Side-chain preferences of a nanobody designed against Group-specific protein

A phenylalanine projects from a helix of the target, Group-specific protein, with a second phenylalanine one turn along and charged side chains nearby. The binder modelled against this surface is a nanobody (VHH). All structures and binding effects described here are computed predictions, and none comes from an experiment.

Target sequence: MNNGLKFKIFELHCLVQKTYSDIKIACDIAIYQENTSKYLISLGFLNKSYMTYIEAKRFYRENEELVSVEFDNFFDMYDKLENELKQVISTEDKNPSLLHSRLDQFQQKVENINDLIKVLQNAR

Starting nanobody: QLQLVESGGGLVQAGGSLRLSCTASGSTRNMGWFRQGPGKEREFVAVIDSDGTITYYVDSVKGRFTISRDNAKNTLYLQMNSLKSEDTAVYYCAAPSGPSSSSLYWGKGTRVTVSS

The two are predicted to dock like this:
């Protein structure tokens, strides 16, 4: 694998990690905090995550050599998680069990990307 | 045109330490260190993201090397501890040339020699 491609994989991976970190914070706030201000705070982190997500999708589309099932699954699961979190926020859902399940599923997709990156960096 | 200038290389005894620097002529996004040992291809060493919060290392240097950056000075660092003879290489600073390009800007490199 050439060094340009390795650096592109790192660039996309950084965007994925930042996207995940912010939406995880948004979900954790919506699930675990107890005051009604939590929904507005959660929305702030969701919007921050979404901006990074859009950058990640653009980078992915512009770099066809990065296309993989692991990244496709990350983007698809993000869309599902974002939709569920928006519904939790807009309805002020006090027991968002489906959100928790979606977050767990999304975390698994992120871990699959982490494993892919480790294999690519070690094998080269 | 971005210019990258490495410094801090030299001769060091095994078990010793060195700190490499790379000064960029302007602001950069993600940056990395690569190295090329004698008769080998240039290999990845470490990368750091634009605000310094995400780092990755090749397994052979993890725990011994630390990548960092000072964006106010446009400077990238590599702290190399517990050096081994297999760390002997020319070390290169790298930064992406654009968001859609596989091309990298490279410095001229700085030589590190680890003696047994």

Residues are numbered sequentially along each chain, without an antibody numbering scheme. At the start, binder residues N30, F34, V47, P96 and L104 surround the first phenylalanine, target F7, while binder N30, V47 and Y56 meet the second, target F10. Salt bridges join binder R29 to target E11, and binder D49 and D51 to target K18. Each mutant is made from, and compared with, the parent sequence, meaning the best design up to that point.

1. A94W is heavily disfavored by the calculation, and the parent sequence stays. Binder A94 only grazes target F7, and with tryptophan there the nanobody cannot be placed reliably on the target. The space beside the phenylalanine is probably too small for an indole ring.

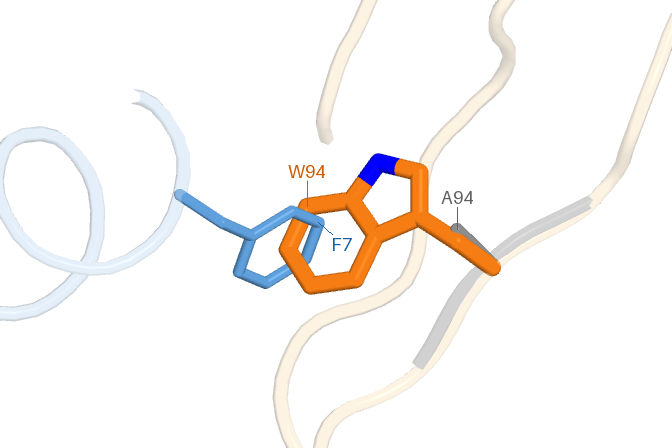
A94W laid onto the parent's pose beside target F7, with the old side chain gray, the new one orange and the target blue. Only one of the repeated predictions is pictured each time, with dashes for its possible hydrogen bonds; the text counts only contacts that most of the models share.

2. R29Y+N30S+S101T is expected to be a stronger binder and becomes the parent sequence. Binder position 29 gives up its salt bridge to target E11, and the tyrosine finds no lasting partner. Binder S30 still lies against target F7 and F10 and now hydrogen-bonds to E11, while binder T101, like the serine before it, only brushes target K8. Binder D49 also gains contact with target F10. A small hydroxyl may suit this border between aromatic and acidic surface, but no swap can be credited alone.

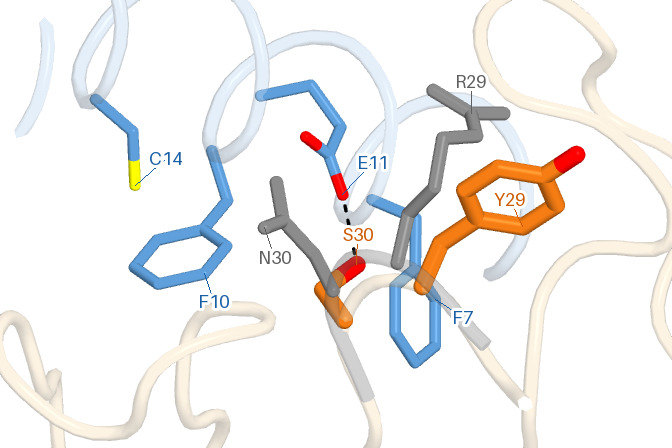
N30S and R29Y with target F7, F10, E11 and C14.

3. With D49S+D51S+I54L, predicted binding is much weaker, and the swaps are dropped. In the parent, both binder aspartates pair with target K18, and binder I54 rests on target F10, C14, Q17 and K18. The mutant has no dependable modelled arrangement. Removing both negative charges beside the lysine is a plausible cause, although leucine's different branching may contribute.

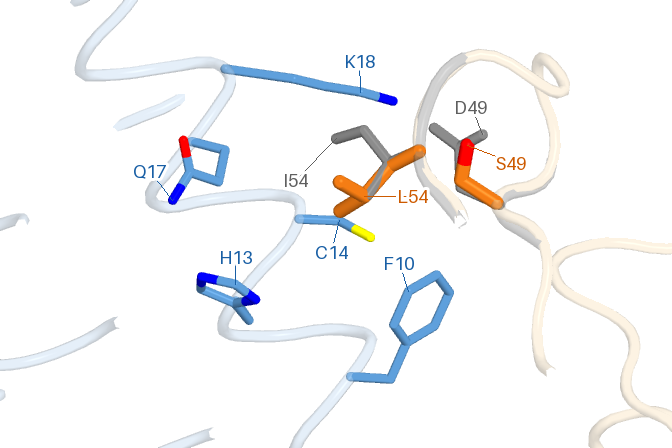
I54L and D49S laid onto the parent's pose, with target F10, H13, C14, Q17 and K18.

4. P99R is favored by the calculation and is carried forward. Binder P99 hardly reaches target F59, whereas arginine lies against that ring and forms salt bridges with target E11 and E55. Its long, positively tipped side chain appears well matched to an aromatic residue with glutamates nearby. Elsewhere, binder D49 gains contact with target C14, and binder Y56 meets target H13 and hydrogen-bonds to it.

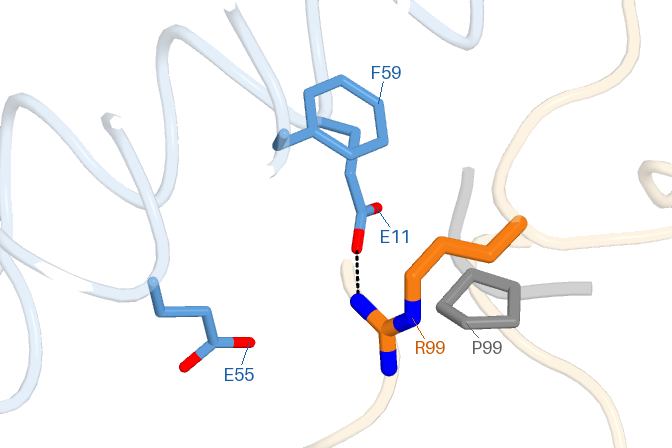
P99R with target E11, E55 and F59.

5. P96L is expected to be a weaker binder and is not kept. Leucine preserves the proline's contact with target F7 and adds target E11. However, binder D59 loses its packing and backbone hydrogen bond with target N122, and binder S100 loses its hydrogen bond to target E62. Proline may hold the loop in a shape that supports contacts farther away.

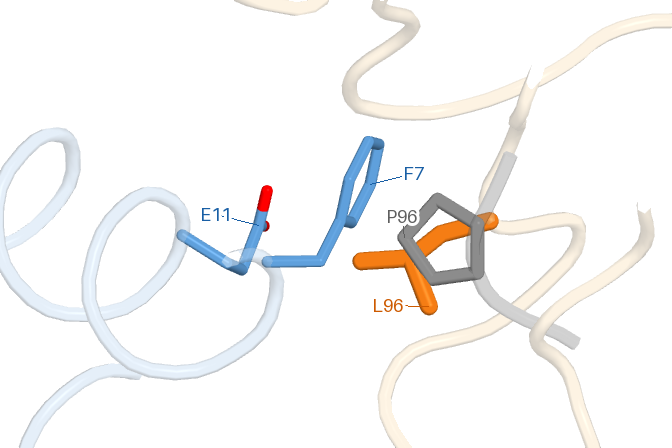
P96L with target F7 and E11, the old binder laid onto the new pose.

6. For S30R+D49E+S100G, predicted binding is far weaker, so the parent sequence stands. In the parent, binder S30 touches target F7 and hydrogen-bonds to E11, binder D49 meets target C14 and pairs with K18, and binder S100 hydrogen-bonds to target K8 and E62. No trustworthy complex emerges for the mutant. Crowding by the longer side chains or a looser loop from glycine could be responsible, but the effects cannot be separated.

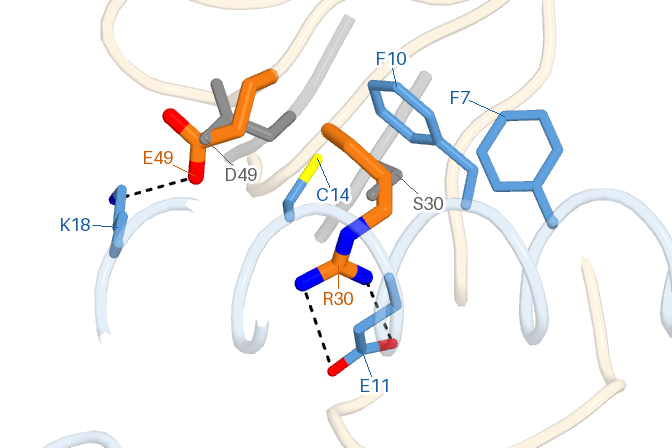
S30R and D49E with target F7, F10, E11, C14 and K18.

7. S102E gives stronger predicted binding and enters the parent sequence. Serine touches only target G4. Glutamate keeps that contact, extends along target L5 and K8, hydrogen-bonds to target N2 and forms a salt bridge with K8. Binder F44 and V58 also gain contact with target K6 and N122, respectively. These gains apparently outweigh the nearby like charge of target E65 and the loss of links from binder S30, D49 and D51 to target E11, C14 and K18, in that order.

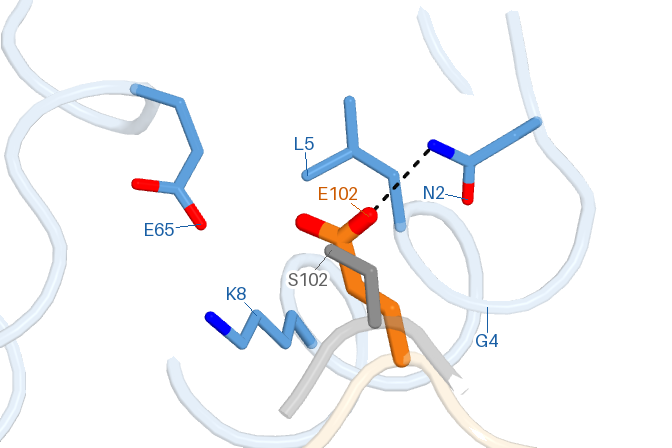
S102E with target N2, G4, L5, K8 and E65.

8. L104M is strongly disfavored by the calculation and is set aside. Binder L104 nestles against target N3, G4 and F7, and methionine leaves the nanobody's placement uncertain. Since both side chains are hydrophobic and similar in size, leucine's branched shape seems to matter.

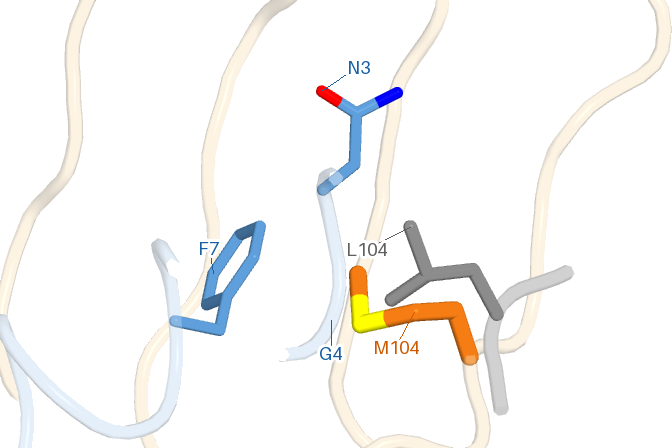
L104M with target N3, G4 and F7.

9. L104N is expected to be a much weaker binder, and leucine stays. The fit against target N3, G4 and F7 gives way to a complex that cannot be modelled with confidence. Asparagine branches much as leucine does, but its polar amide is probably a poor partner for the phenyl ring.

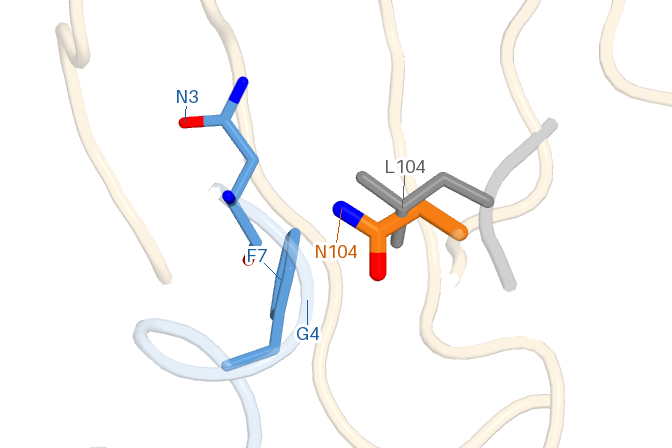
L104N with target N3, G4 and F7.

10. E102F makes predicted binding far weaker and is not adopted. The ring covers target G4, L5, K8 and E65, but cannot reproduce glutamate's salt bridge to K8 or its hydrogen bond to target N2. Binder F44 and V58 lose target Q121 and N122, although binder D51 and S100 regain polar links to target K18 and K8. Glutamate's polar contacts thus seem worth more than relief from the like charge.

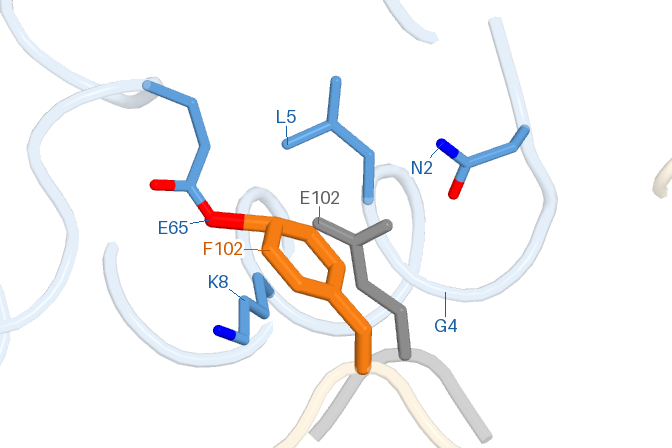
E102F with target N2, G4, L5, K8 and E65.

11. V47T is sharply disfavored by the calculation, so valine is retained. Both side chains touch target F7 and F10, but threonine puts a hydroxyl in place of a methyl group, and burying it against aromatic rings is likely costly. Binder E102 also loses its hydrogen bond to target N2. Renewed contacts of binder D51 with target K18, and binder Y56 with target H13, do not compensate.

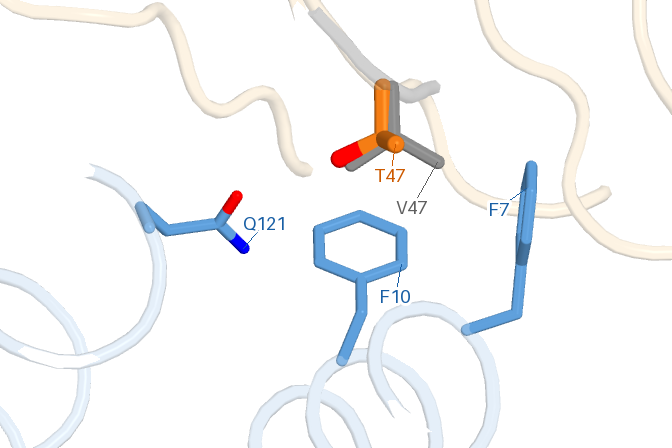
V47T with target F7, F10 and Q121.

12. With T55S, predicted binding is much weaker, and the parent sequence is unchanged. Binder T55 only skims target F10, and serine has no consistent contact. Binder F44 loses target K6, and binder V58 and D59 lose interactions with target N122, while binder D49 and D51 regain target C14 and K18. The local contacts do not explain so large an effect, though threonine may help to support the nanobody's own strand.

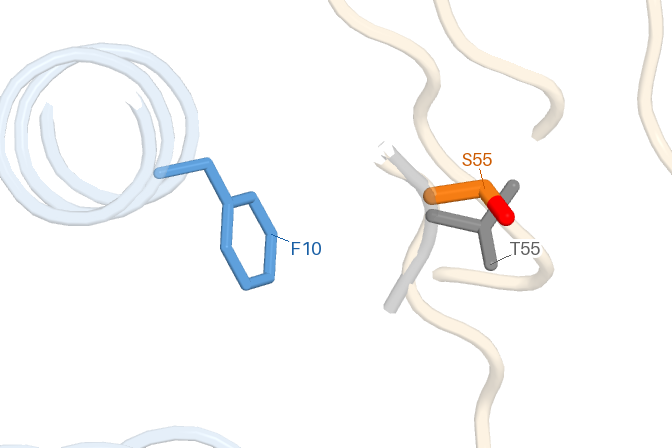
T55S with target F10.

13. S100L is expected to be a far weaker binder and is discarded. Leucine touches target F59, as serine does, and finds no new partner. Binder D51 recovers its salt bridge to target K18, but binder F44, Y56 and V58 part from target Q121, I117 and N122, respectively. The extra bulk may ease the nanobody away from the target's C-terminal helix.

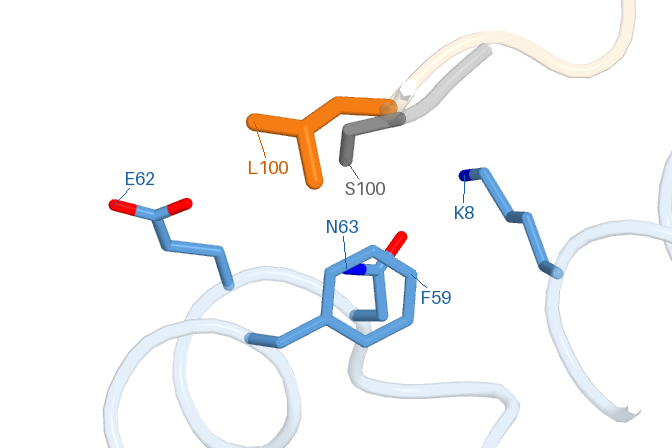
S100L with target K8, F59, E62 and N63.

14. P96R is heavily disfavored by the calculation, and proline remains. Arginine leaves target F7 and forms a salt bridge with target E11, but also lies against the positively charged target K8. The whole nanobody shifts, with binder F44 moving from target K6 and Q121 to F10, and binder S30 from target F10 to E11. As with leucine here, losing proline may alter the loop, and charge repulsion could add to the cost.

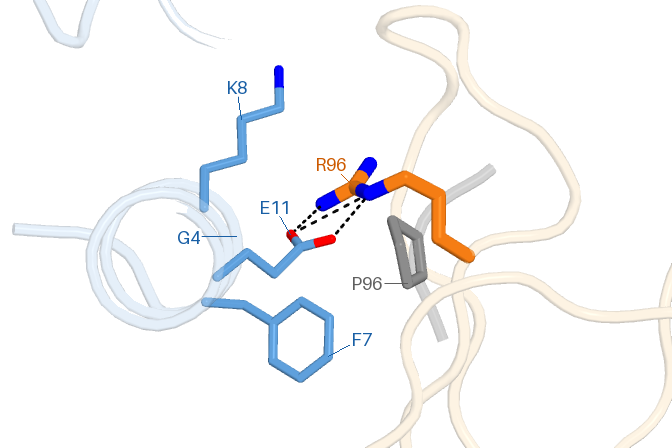
P96R with target G4, F7, K8 and E11, the old binder laid onto the new pose.

15. A94V+R99K+L104F has much weaker predicted binding and goes no further. In the parent, binder A94 and L104 both touch target F7, and binder R99 bridges target E11 and E55. The mutant settles into no credible position. Larger side chains may crowd the phenylalanine, and lysine may span the glutamates less well, but the share of each swap is unknown.

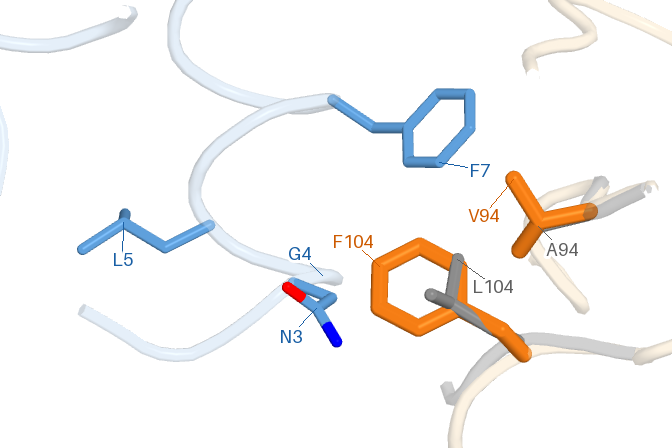
L104F and A94V laid onto the parent's pose, with target N3, G4, L5 and F7.

16. D49S+R99Y+E102S is expected to be a far weaker binder, leaving the parent sequence in place. Binder S49 still touches target F10, binder Y99 lies on target F59 and hydrogen-bonds to E55, and binder S102 meets target G4 and K8. Yet the salt bridges from all these positions disappear. Their combined loss probably explains the result, despite polar contacts regained by binder S30, D51 and S100.

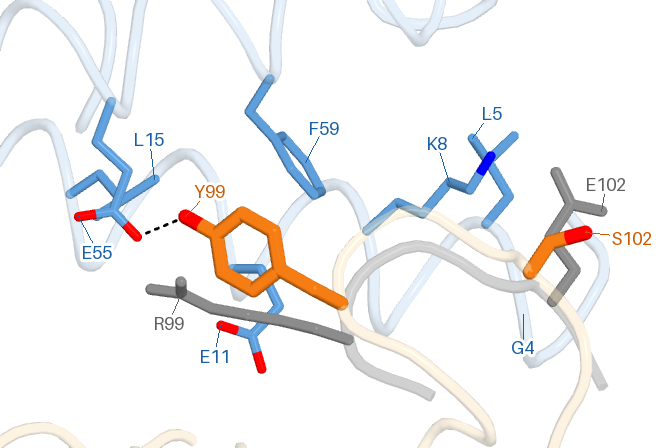
E102S and R99Y with target G4, L5, K8, E11, L15, E55 and F59.

17. L104S is strongly disfavored by the calculation and is dropped. Where leucine covers target N3, G4 and F7, the serine mutant yields no reliable binding geometry. A short, polar side chain presumably leaves that patch unfilled.

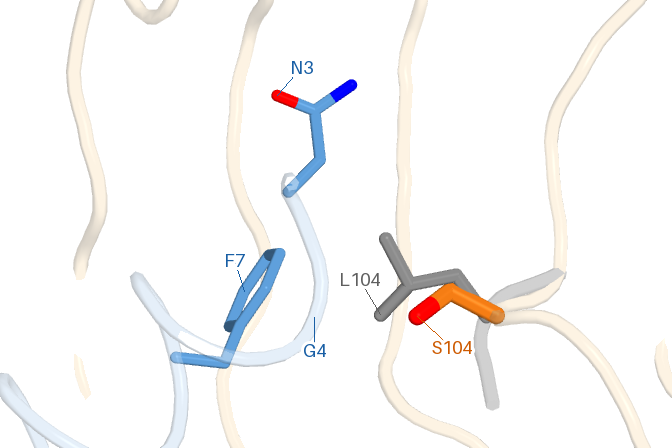
L104S laid onto the parent's pose, with target N3, G4 and F7.

18. For L104R, predicted binding is far weaker, and leucine is again kept. The modelled complex is too uncertain to show what replaces the contacts with target N3, G4 and F7. Arginine is long and charged, which probably suits this compact, uncharged patch poorly.

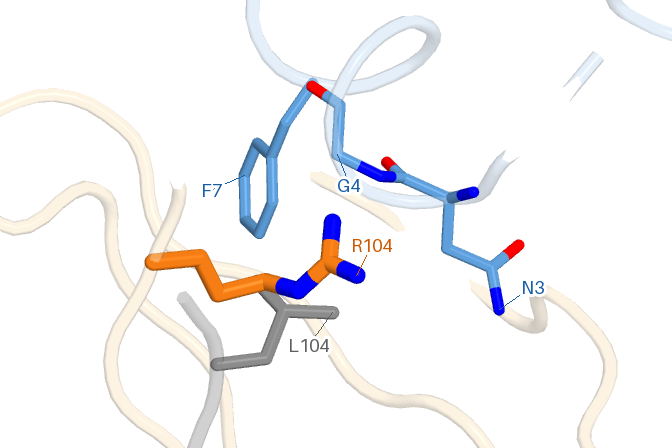
L104R with target N3, G4 and F7.

19. G32Q+S100Y+L104Y is expected to be a much weaker binder and is not carried forward. In the parent, binder G32 lies just within reach of target F7, binder S100 touches target F59, and binder L104 sits on target N3, G4 and F7. The mutant has no well-defined placement. Every swap adds bulk, so crowding is a reasonable inference, though none can be singled out.

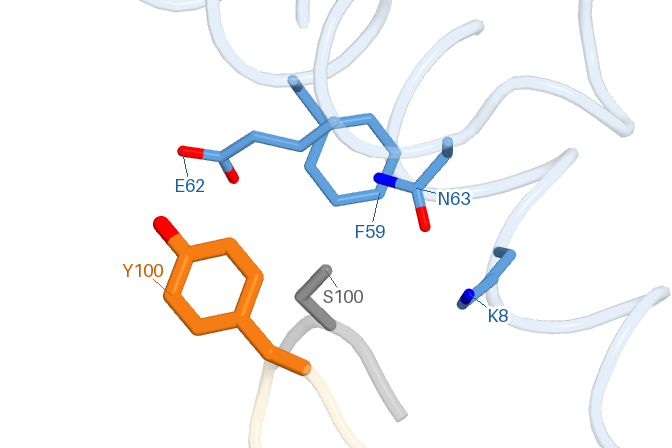
S100Y laid onto the parent's pose, with target K8, F59, E62 and N63.

The best design overall is mutant 7, which carries R29Y+N30S+P99R+S101T+S102E. Its predicted binding is much stronger than that of the starting nanobody, and its interface is modelled with confidence.

Final nanobody: QLQLVESGGGLVQAGGSLRLSCTASGSTYSMGWFRQGPGKEREFVAVIDSDGTITYYVDSVKGRFTISRDNAKNTLYLQMNSLKSEDTAVYYCAAPSGRSTESLYWGKGTRVTVSS

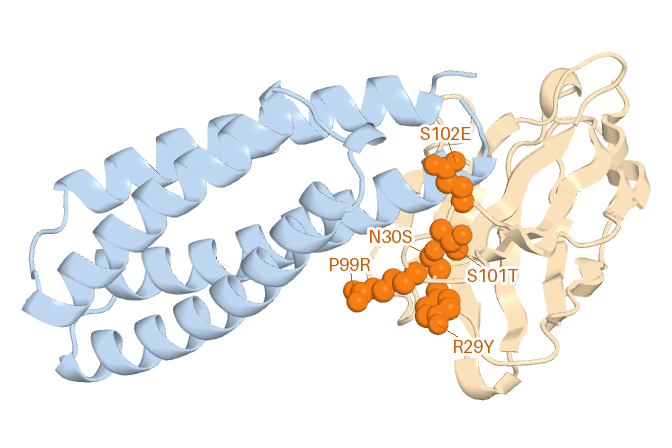
The whole final complex, with the target pale blue, the binder pale orange and the side chains that differ from the start as orange spheres.

Against this target, the predictions favor a closely fitted, nonpolar center. Binder F34, V47, A94, P96 and L104 enclose target F7 together with binder S30, while binder V47, I54 and Y56 help to cover target F10. Single swaps support leucine at binder position 104, proline at 96, nonpolar valine at 47 and a small side chain at 94.

Around that center, the predictions favor complementary charges: arginine at binder position 99 for target E11 and E55, and glutamate at binder position 102 for target K8 and N2. Binder D49 pairs with target K18, although it is changed only alongside other residues. Toward the target's C-terminus, binder E43 and D59 pair with target R124 and K118, and binder F44, Y56 and V58 add packing, but no swap tests these directly.

The calculations disfavor added bulk at binder positions 94, 96 and 100, polar groups at 47 and 104, and a phenyl ring in place of the charge at 102. Even the conservative-looking L104M, V47T and T55S are predicted to weaken binding greatly, so resemblance between side chains is a poor guide at these positions.